Sequence variants of a minibinder against Tolumonas SbmC

The binder covers a surface of the DNA gyrase inhibitor SbmC from Tolumonas where helices, strands and loops come together, presenting aromatic side chains and prolines among acidic and other polar residues. All structures and outcomes described here are computed from a structural model, and none has been verified by measurement.

Target sequence: MDVKIIQRAAQRVAYLRVIGPYEQSLPPGFQRMMTWSDSRGLSGGDWMALYWDNPHFTPPEQLKADVALSIPNDTEVDEDVQVQIIPAGDYALYACRVENNDFTTPWLALFNQWLPQSAFQLGDGPCFEQYLNNGNQDGYWDLLLFIPLQKK

Starting binder sequence: SARRALRRLEEVEDEMLRESRREAEEKLEGGMPLEGMGALQREMQEEFDRAADRFPDVPEEDRRRVKEYFLMMLSFLHRELADAVLYAEQEERR

Modelled complex:
């Protein structure tokens, strides 16, 4: 697997926070965020899912995730869709293709194969995936996976 | 009716998610290799298609939308379960 160490600048995103078991919270979250962005002509930005919690320690009913979208600086948001900054810093970047909606295998590879053998440990901040295309139309998803890094 | 058939398909979808949760939990507890989660995802997709074939009164557009939503839920379910194991392993390595 080809994982790059990159330095990201801080990135402004619009986001909708969802709380609960991921299979219950994220699908309606994506539907709501798509409705919000379509009504404003904003759906052409970079789509992401941000994961903030450690499910080993956090009960499923309390899990936080964000459906996020990059937006122009002058975009007005509302009470439900807010703005946050993905922090600048060092990240592992893993570009991969997902077939058959198996989003889990590349994350397992990044955490179980790459991270333990690297000079790094998981840093502060979210792990996130960025969707490069619409796999429902294309039959596959091209993704960028990011994890924040700090030295061991 | 088509609406009744759609509700029945959605009920089957819910049962399939519960089944997949149980199977994924067993595999992850057993130290499942990376290929095991991909195989489970493919197996559940094929099972959905077989189940949906039993409901020919569901319009194709509705079947497609239900399948897309099911696959999204399945992916996030598996992600949550995998993350719990991955983070537990990170904690043990500290």
């Amino acid at each position: 697997m080809d994982v790059k160490i990159i330095q990201r600048a801080a990135q402004r995103v619009a986001y909708l926070r969802v709380i609960g078991p991921y299979e219950q919270s994220l699908p309606p979250g994506f539907q709501r965020m798509m409705t919000w962005s379509d009504s404003r002509g904003l759906s052409g930005g970079d789509w992401m899912a941000l994961y903030w919690d450690n499910p080993h320690f956090t009960p499923p009913e309390q899990l936080k995730a964000d459906v996020a979208l990059s937006i122009p600086n002058d975009t007005e948001v509302d009470e439900d869709v807010q703005v946050q900054i993905i922090p600048a810093g060092d990240y592992a970047l893993y570009a991969c293709r997902v077939e058959n909606n198996d989003f889990t295998t590349p994350w397992l590879a990044l955490f179980n194969q790459w991270l333990p053998q690297s000079a790094f440990q998981l840093g502060d901040g979210p792990c996130f995936e960025q969707y490069l295309n619409n796999g429902n139309q294309d039959g596959y998803w091209d993704l960028l996976l990011f994890i924040p890094l700090q030295k061991k | 009716s088509a609406r009744r058939a759609l509700r029945r398909l959605e009920e089957v979808e819910d049962e399939m998610l519960r089944e997949s949760r149980r199977e994924a939990e067993e595999k992850l507890e057993g130290g499942m290799p990376l290929e095991g989660m991909g195989a489970l995802q493919r197996e559940m997709q094929e099972e959905f298609d077989r189940a949906a074939d039993r409901f020919p009164d569901v319009p194709e557009e509705d079947r497609r939308r239900v399948k897309e939503y099911f696959l999204m839920m399945l992916s996030f379910l598996h992600r949550e379960l995998a993350d719990a194991v991955l983070y537990a392993e990170q904690e043990e390595r500290r």

The 94-residue binder meets the target mainly through helix 3, with smaller contributions from helices 1 and 2. Each candidate is made from, and compared with, the parent sequence, meaning the best design up to that point. Mutations always refer to the binder.

E80S shortens a helix 3 glutamate that hydrogen-bonds to the backbone of target Y22 and rests against Y22 and L63, close to the like charge of target E23. The mutation sharply lowers predicted affinity. The serine bonds to target E23 instead, the binder shifts, and binder Q41 loses its bond to the backbone of target N101. Serine is probably too short to hold the original anchor, a cost that outweighs any relief of charge repulsion.

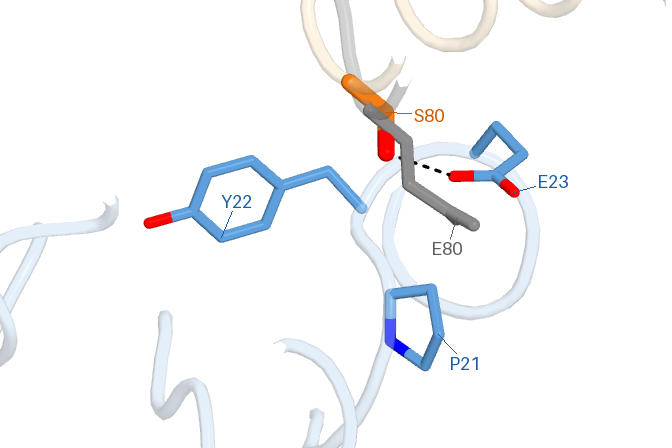
E80S beside target P21, Y22 and E23, with the old binder overlaid on the new pose, the old side chain gray, the new one orange and target residues blue. In every panel, a dashed line is a polar contact in that particular model; only those that persist from model to model count as bonds in the text.

E89F and Q90M replace polar helix 3 residues that only graze the target, the first at N112 and the second at F111 and L115. This candidate's modelled affinity is far below that of the parent sequence. No reliable bound arrangement emerges, so contacts cannot explain the loss or assign it to either mutation.

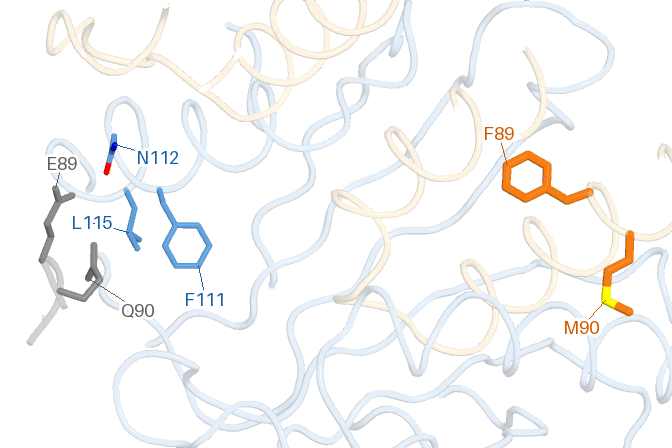
E89F and Q90M near target F111, N112 and L115, with the variant overlaid on the earlier design's pose.

G38P alters a helix 2 glycine that scarcely reaches target D102 and T105. The calculations indicate that it favors complex formation, and it enters the parent sequence. The proline sits against target D102, and binder Q90 settles onto target F111, although some packing on target N101 and Q31 is lost. The ring plausibly supplies contact surface that glycine lacks, and may also restrain a flexible stretch of backbone.

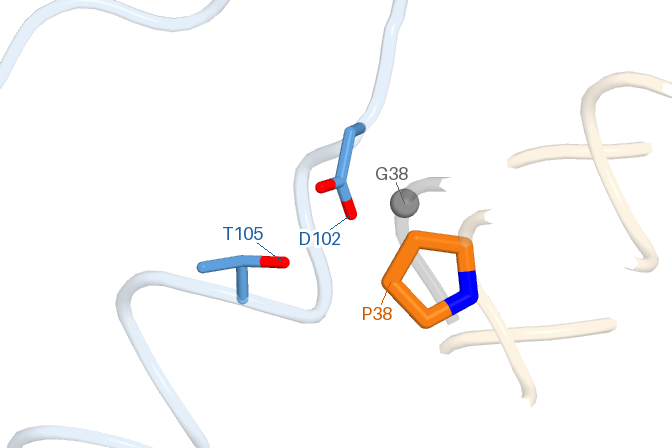
G38P beside target D102 and T105.

E91R reverses the charge of a residue late in helix 3 that lies against target F57. Its predicted effect is to lower affinity, and it is set aside. The arginine only brushes target N54 and F57, and binder L17 leaves target E23, while the backbone of binder A84 gains a bond to target H56. A positive charge may suit this spot poorly, though the contacts do not establish why.

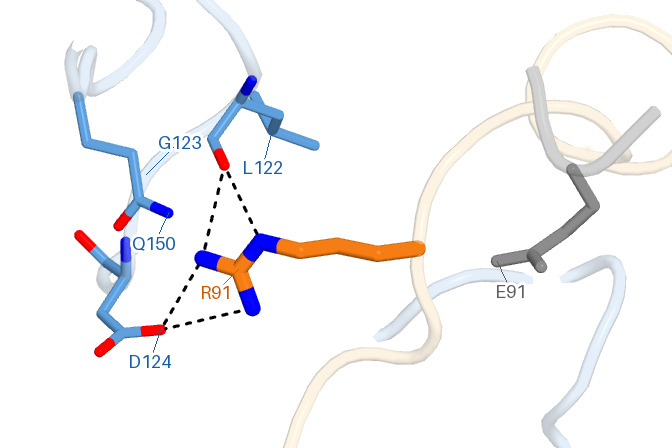
E91R with target L122, G123, D124 and Q150, the old binder overlaid on the new pose.

Y69M and E91Y change helix 3 residues that touch target P27 and F57, respectively. Relative to the parent sequence, the pair appears to bind more weakly in the model. M69 nearly loses P27, whereas Y91 keeps F57 and binder R94 gains a bond to the backbone of target L122. Binder L17 again leaves target E23. These mixed changes do not clearly explain the result or single out either mutation.

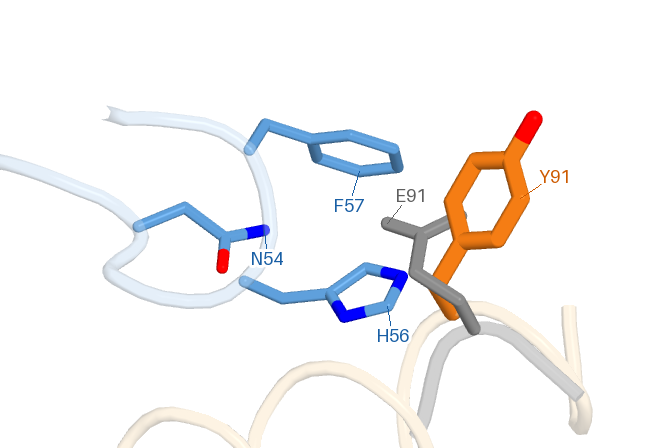
E91Y beside target N54, H56 and F57.

D83F and A88R replace helix 3 residues that face a target loop, at P55 and H56 respectively. The calculations favor complex formation with this pair, and both join G38P in the parent sequence. F83 keeps P55 and also reaches target Y51 and W107, while R88 stays against H56. An aromatic ring probably suits this largely nonpolar cluster better than a carboxylate, which is costly to remove from water, but this candidate alone cannot divide the credit.

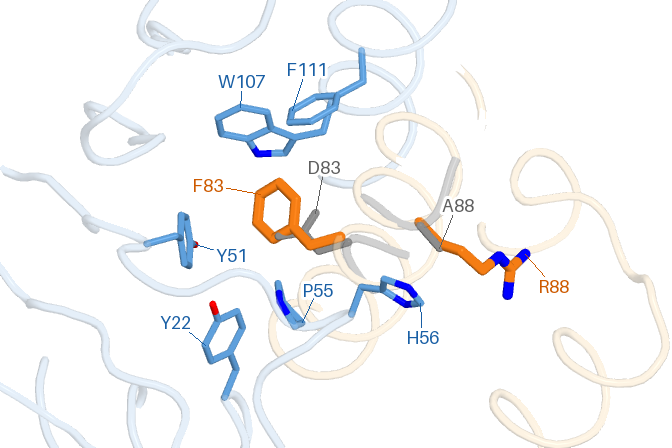
D83F and A88R among target Y22, Y51, P55, H56, W107 and F111.

E68D shortens a helix 3 residue touching target N136, and E80Q neutralizes the glutamate bonded to the backbone of target Y22. Together they leave predicted affinity about the same, and the parent sequence stands. D68 has no lasting contact, while Q80 preserves the hydrogen bond and the packing on Y22 and L63. Length and hydrogen bonding therefore seem to matter more than charge at position 80.

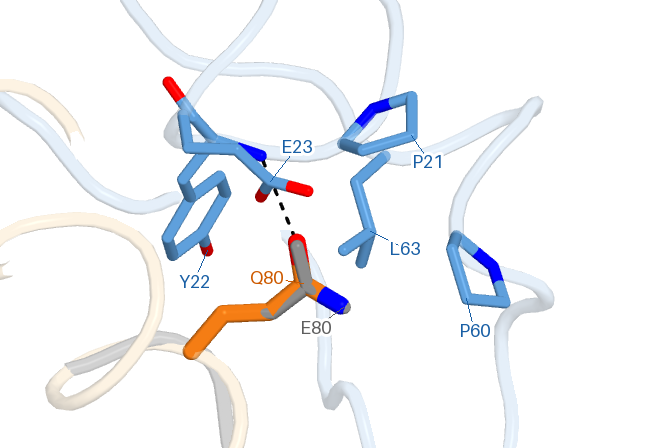
E80Q beside target P21, Y22, E23, P60 and L63.

E80P replaces that same Y22-bonded glutamate, and A82S changes a nearby alanine that lightly touches target T104. Computed affinity is much lower than for the parent sequence, and the model cannot place the binder with confidence. Proline is the likelier cause, since it cannot make the side-chain hydrogen bond and tends to distort the middle of a helix, but A82S is not tested separately.

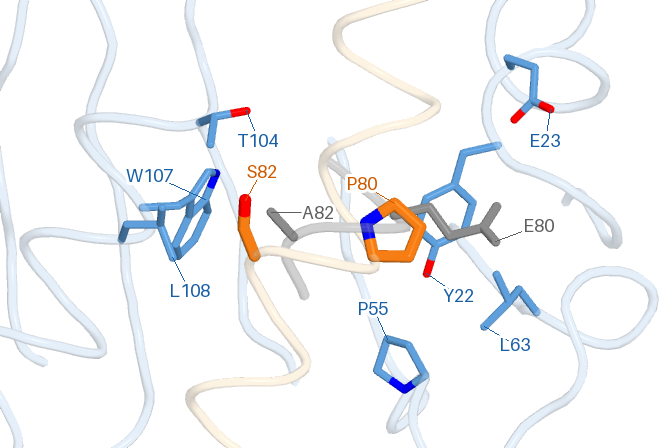
E80P and A82S with target Y22, E23, P55, L63, T104, W107 and L108.

Y69W enlarges a ring lying on target P27 and Q31, while E89R replaces a glutamate that now hydrogen-bonds to target N112. The calculations find the pair roughly neutral toward complex formation, and it is not kept. W69 adds contact with target P28, but R89 only skims N112, and binder Q90 and R93 lose their bonds to target F111 and N112. The gains and losses may cancel, or each may be small.

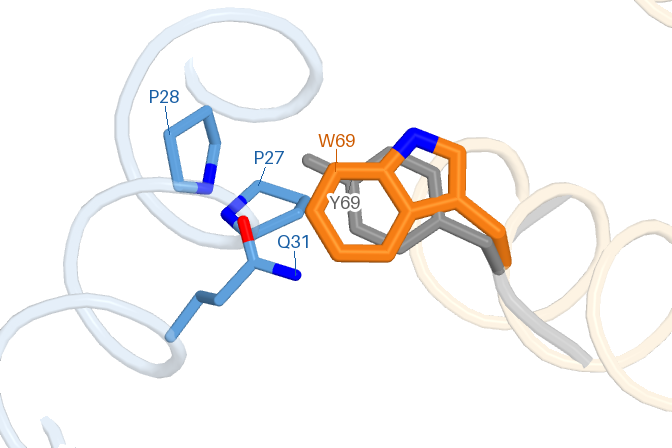
Y69W beside target P27, P28 and Q31.

R21K changes the helix 1 residue that forms a salt bridge with target E23, and L86V trims a helix 3 leucine lying against target W107, L108 and F111. Expected affinity is essentially unchanged, so neither is retained. Lysine preserves the salt bridge, while valine reaches only F111. A smaller nonpolar side chain appears adequate at position 86.

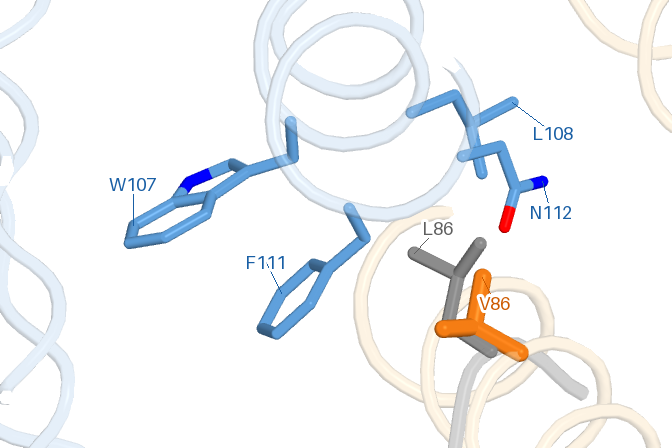
L86V beside target W107, L108, F111 and N112.

Q45F replaces a helix 2 glutamine bonded to the backbone of target N100, and Y69A removes the ring that covers target P27 and Q31. The candidate's modelled affinity is close to that of the parent sequence, which stays in place. Neither new residue makes a persistent contact, although binder R21 and L71 gain packing elsewhere. Both original side chains seem dispensable, a reminder that a visible contact need not contribute much.

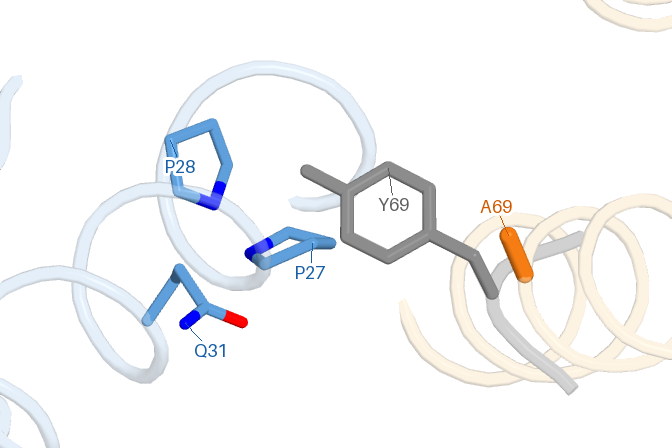
Y69A beside target P27, P28 and Q31.

R21V replaces the arginine paired with target E23, and Y87A truncates a helix 3 tyrosine nestled among target N54, P55, F111 and L122. The calculations indicate that the pair disfavors complex formation. V21 touches E23 without a salt bridge, A87 reaches only target H56, and binder E89 and Q90 lose their hydrogen bonds to the target. Loss of the broad tyrosine contact is a plausible cause, although the two mutations are not separated.

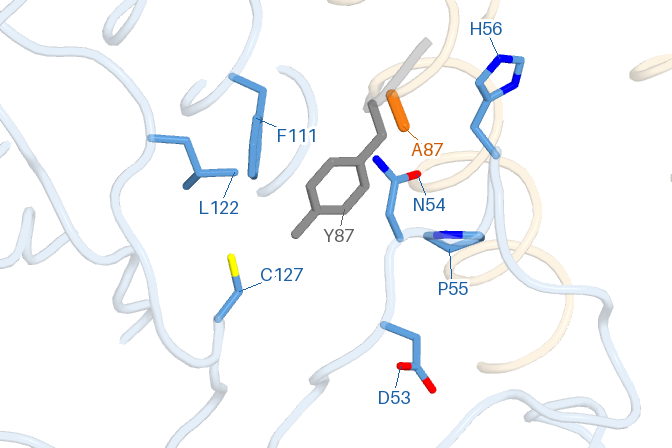
Y87A among target D53, N54, P55, H56, F111, L122 and C127.

Q41N shortens a helix 2 amide bonded to the backbone of target N101, and E91F replaces the glutamate on target F57. The mutations leave predicted affinity about level and are not carried forward. N41 keeps the backbone bond and adds another to N101, while F91 makes no stable contact. Either the added bond offsets the loss of F57, or neither interaction weighs heavily.

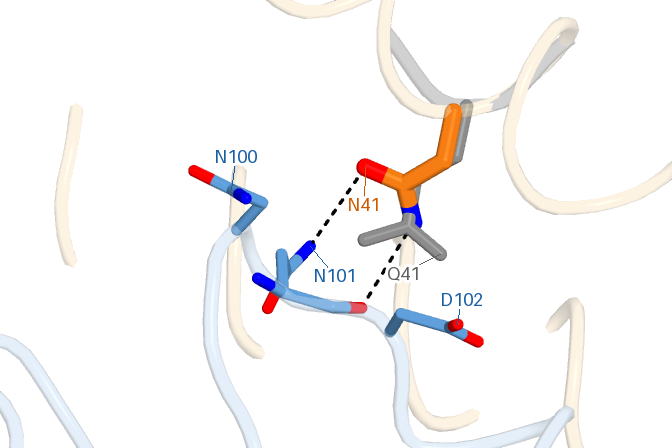
Q41N beside target N100, N101 and D102.

R21N removes the charge that pairs with target E23, and L71T changes a helix 3 leucine at the fringe of target N101. Computed affinity is similar to that of the parent sequence, which is kept. N21 hardly reaches E23, and T71 rests on N101. The salt bridge thus appears nonessential, which points more firmly to Y87A as the cause of the loss seen alongside R21V.

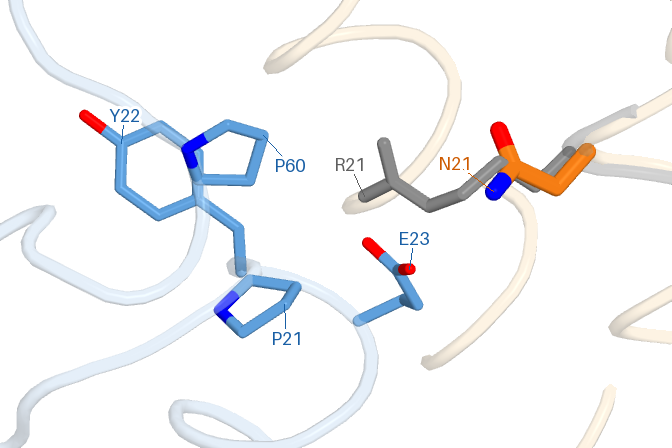
R21N beside target P21, Y22, E23 and P60.

E80Q, now on its own, replaces the glutamate that bonds to target Y22 and lies near target E23. By calculation it is about neutral toward complex formation, and it is not adopted. Glutamine again holds the Y22 backbone and packs against Y22 and L63. Removing the charge brings no evident benefit, suggesting that repulsion from E23 costs little.

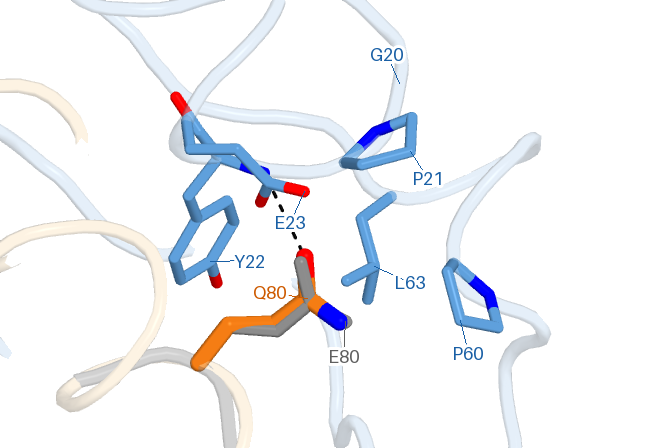
E80Q with target G20, P21, Y22, E23, P60 and L63.

F83I puts a branched aliphatic side chain in place of the ring that contacts target Y51, P55 and W107. This lowers predicted affinity. Isoleucine retains only P55, and binder E89 and R93 lose their bonds to target N112. Because R88 is still present, the comparison shows that the residue at 83 matters in its own right. Hydrophobicity alone seems insufficient without the reach and flat face of the ring.

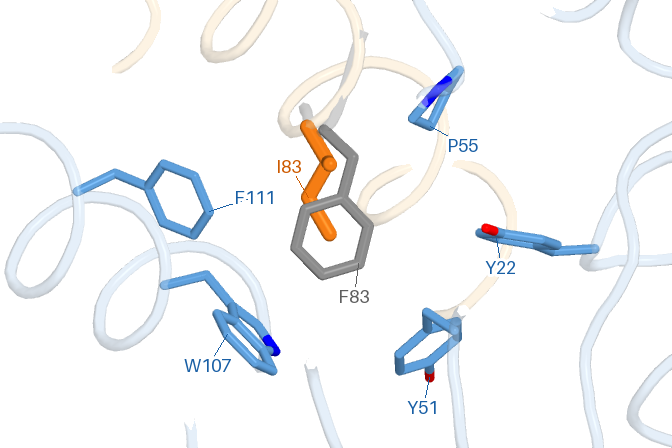
F83I among target Y22, Y51, P55, W107 and F111.

A84S and E91L change helix 3 residues that lie on target P55 and F57, respectively. Modelled affinity roughly matches that of the parent sequence, and neither is taken up. Both new side chains keep the same partners, so position 84 apparently has room for a hydroxyl, and position 91 does not seem to need a negative charge.

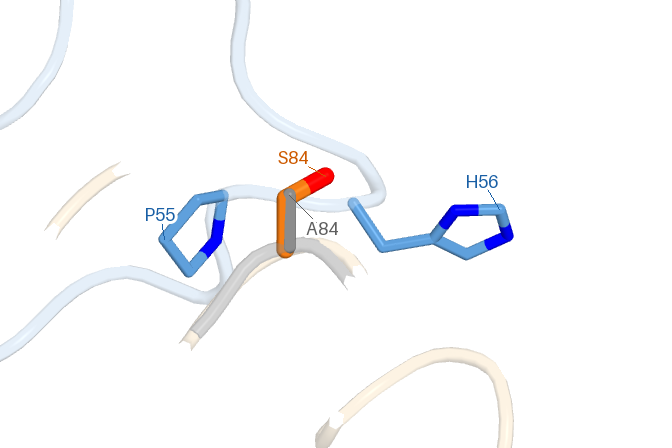
A84S beside target P55 and H56.

L77M replaces a helix 3 leucine touching target E23, and F83V shrinks the residue set against target Y51, P55 and W107. The calculations indicate that complex formation becomes less favorable. M77 keeps its contact, but V83, like isoleucine, reaches only P55, and binder E89 again loses its bond to target N112. The resemblance to F83I suggests that the missing ring is responsible, although a contribution from L77M is not excluded.

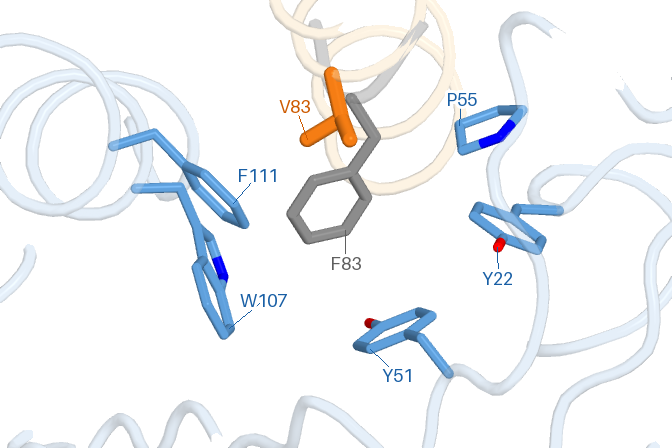
F83V among target Y22, Y51, P55, W107 and F111.

The best design overall carries G38P, D83F and A88R. It is predicted to bind far better than the starting sequence, and its interface is modelled with confidence.

Final binder sequence: SARRALRRLEEVEDEMLRESRREAEEKLEGGMPLEGMPALQREMQEEFDRAADRFPDVPEEDRRRVKEYFLMMLSFLHRELAFAVLYREQEERR

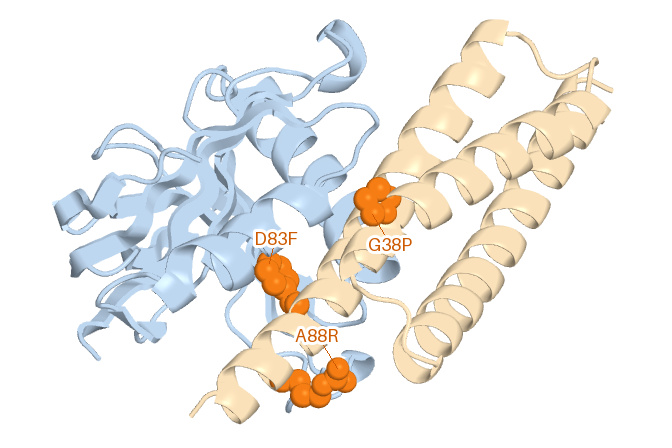
The whole final complex, with the target pale blue, the binder pale orange and the side chains that differ from the start shown as orange spheres.

Against this target, the predictions favor an interface carried by helix 3. Binder position 80 calls for a long polar side chain, glutamate or glutamine, that reaches the backbone of target Y22. Position 83 does best with phenylalanine spanning target Y51, P55 and W107, and position 87 probably needs a large ring such as tyrosine between target P55, F111 and L122. On helix 2, proline is preferred to glycine at 38, next to target D102. Binder F76, against target Y22, L26, P27 and F30, and binder R79, paired with target E129, also look central but are never varied, and the separate value of R88 is unknown.

Binder positions 21, 41, 45, 68, 69, 71, 84 and 86 each accept at least one substitution, though only in paired tests, and position 91 gives mixed results. The predictions disfavor serine at 80, branched aliphatic residues at 83, arginine at 91 and the nonpolar pair E89F and Q90M. They also argue, less directly, against proline at 80 and alanine at 87.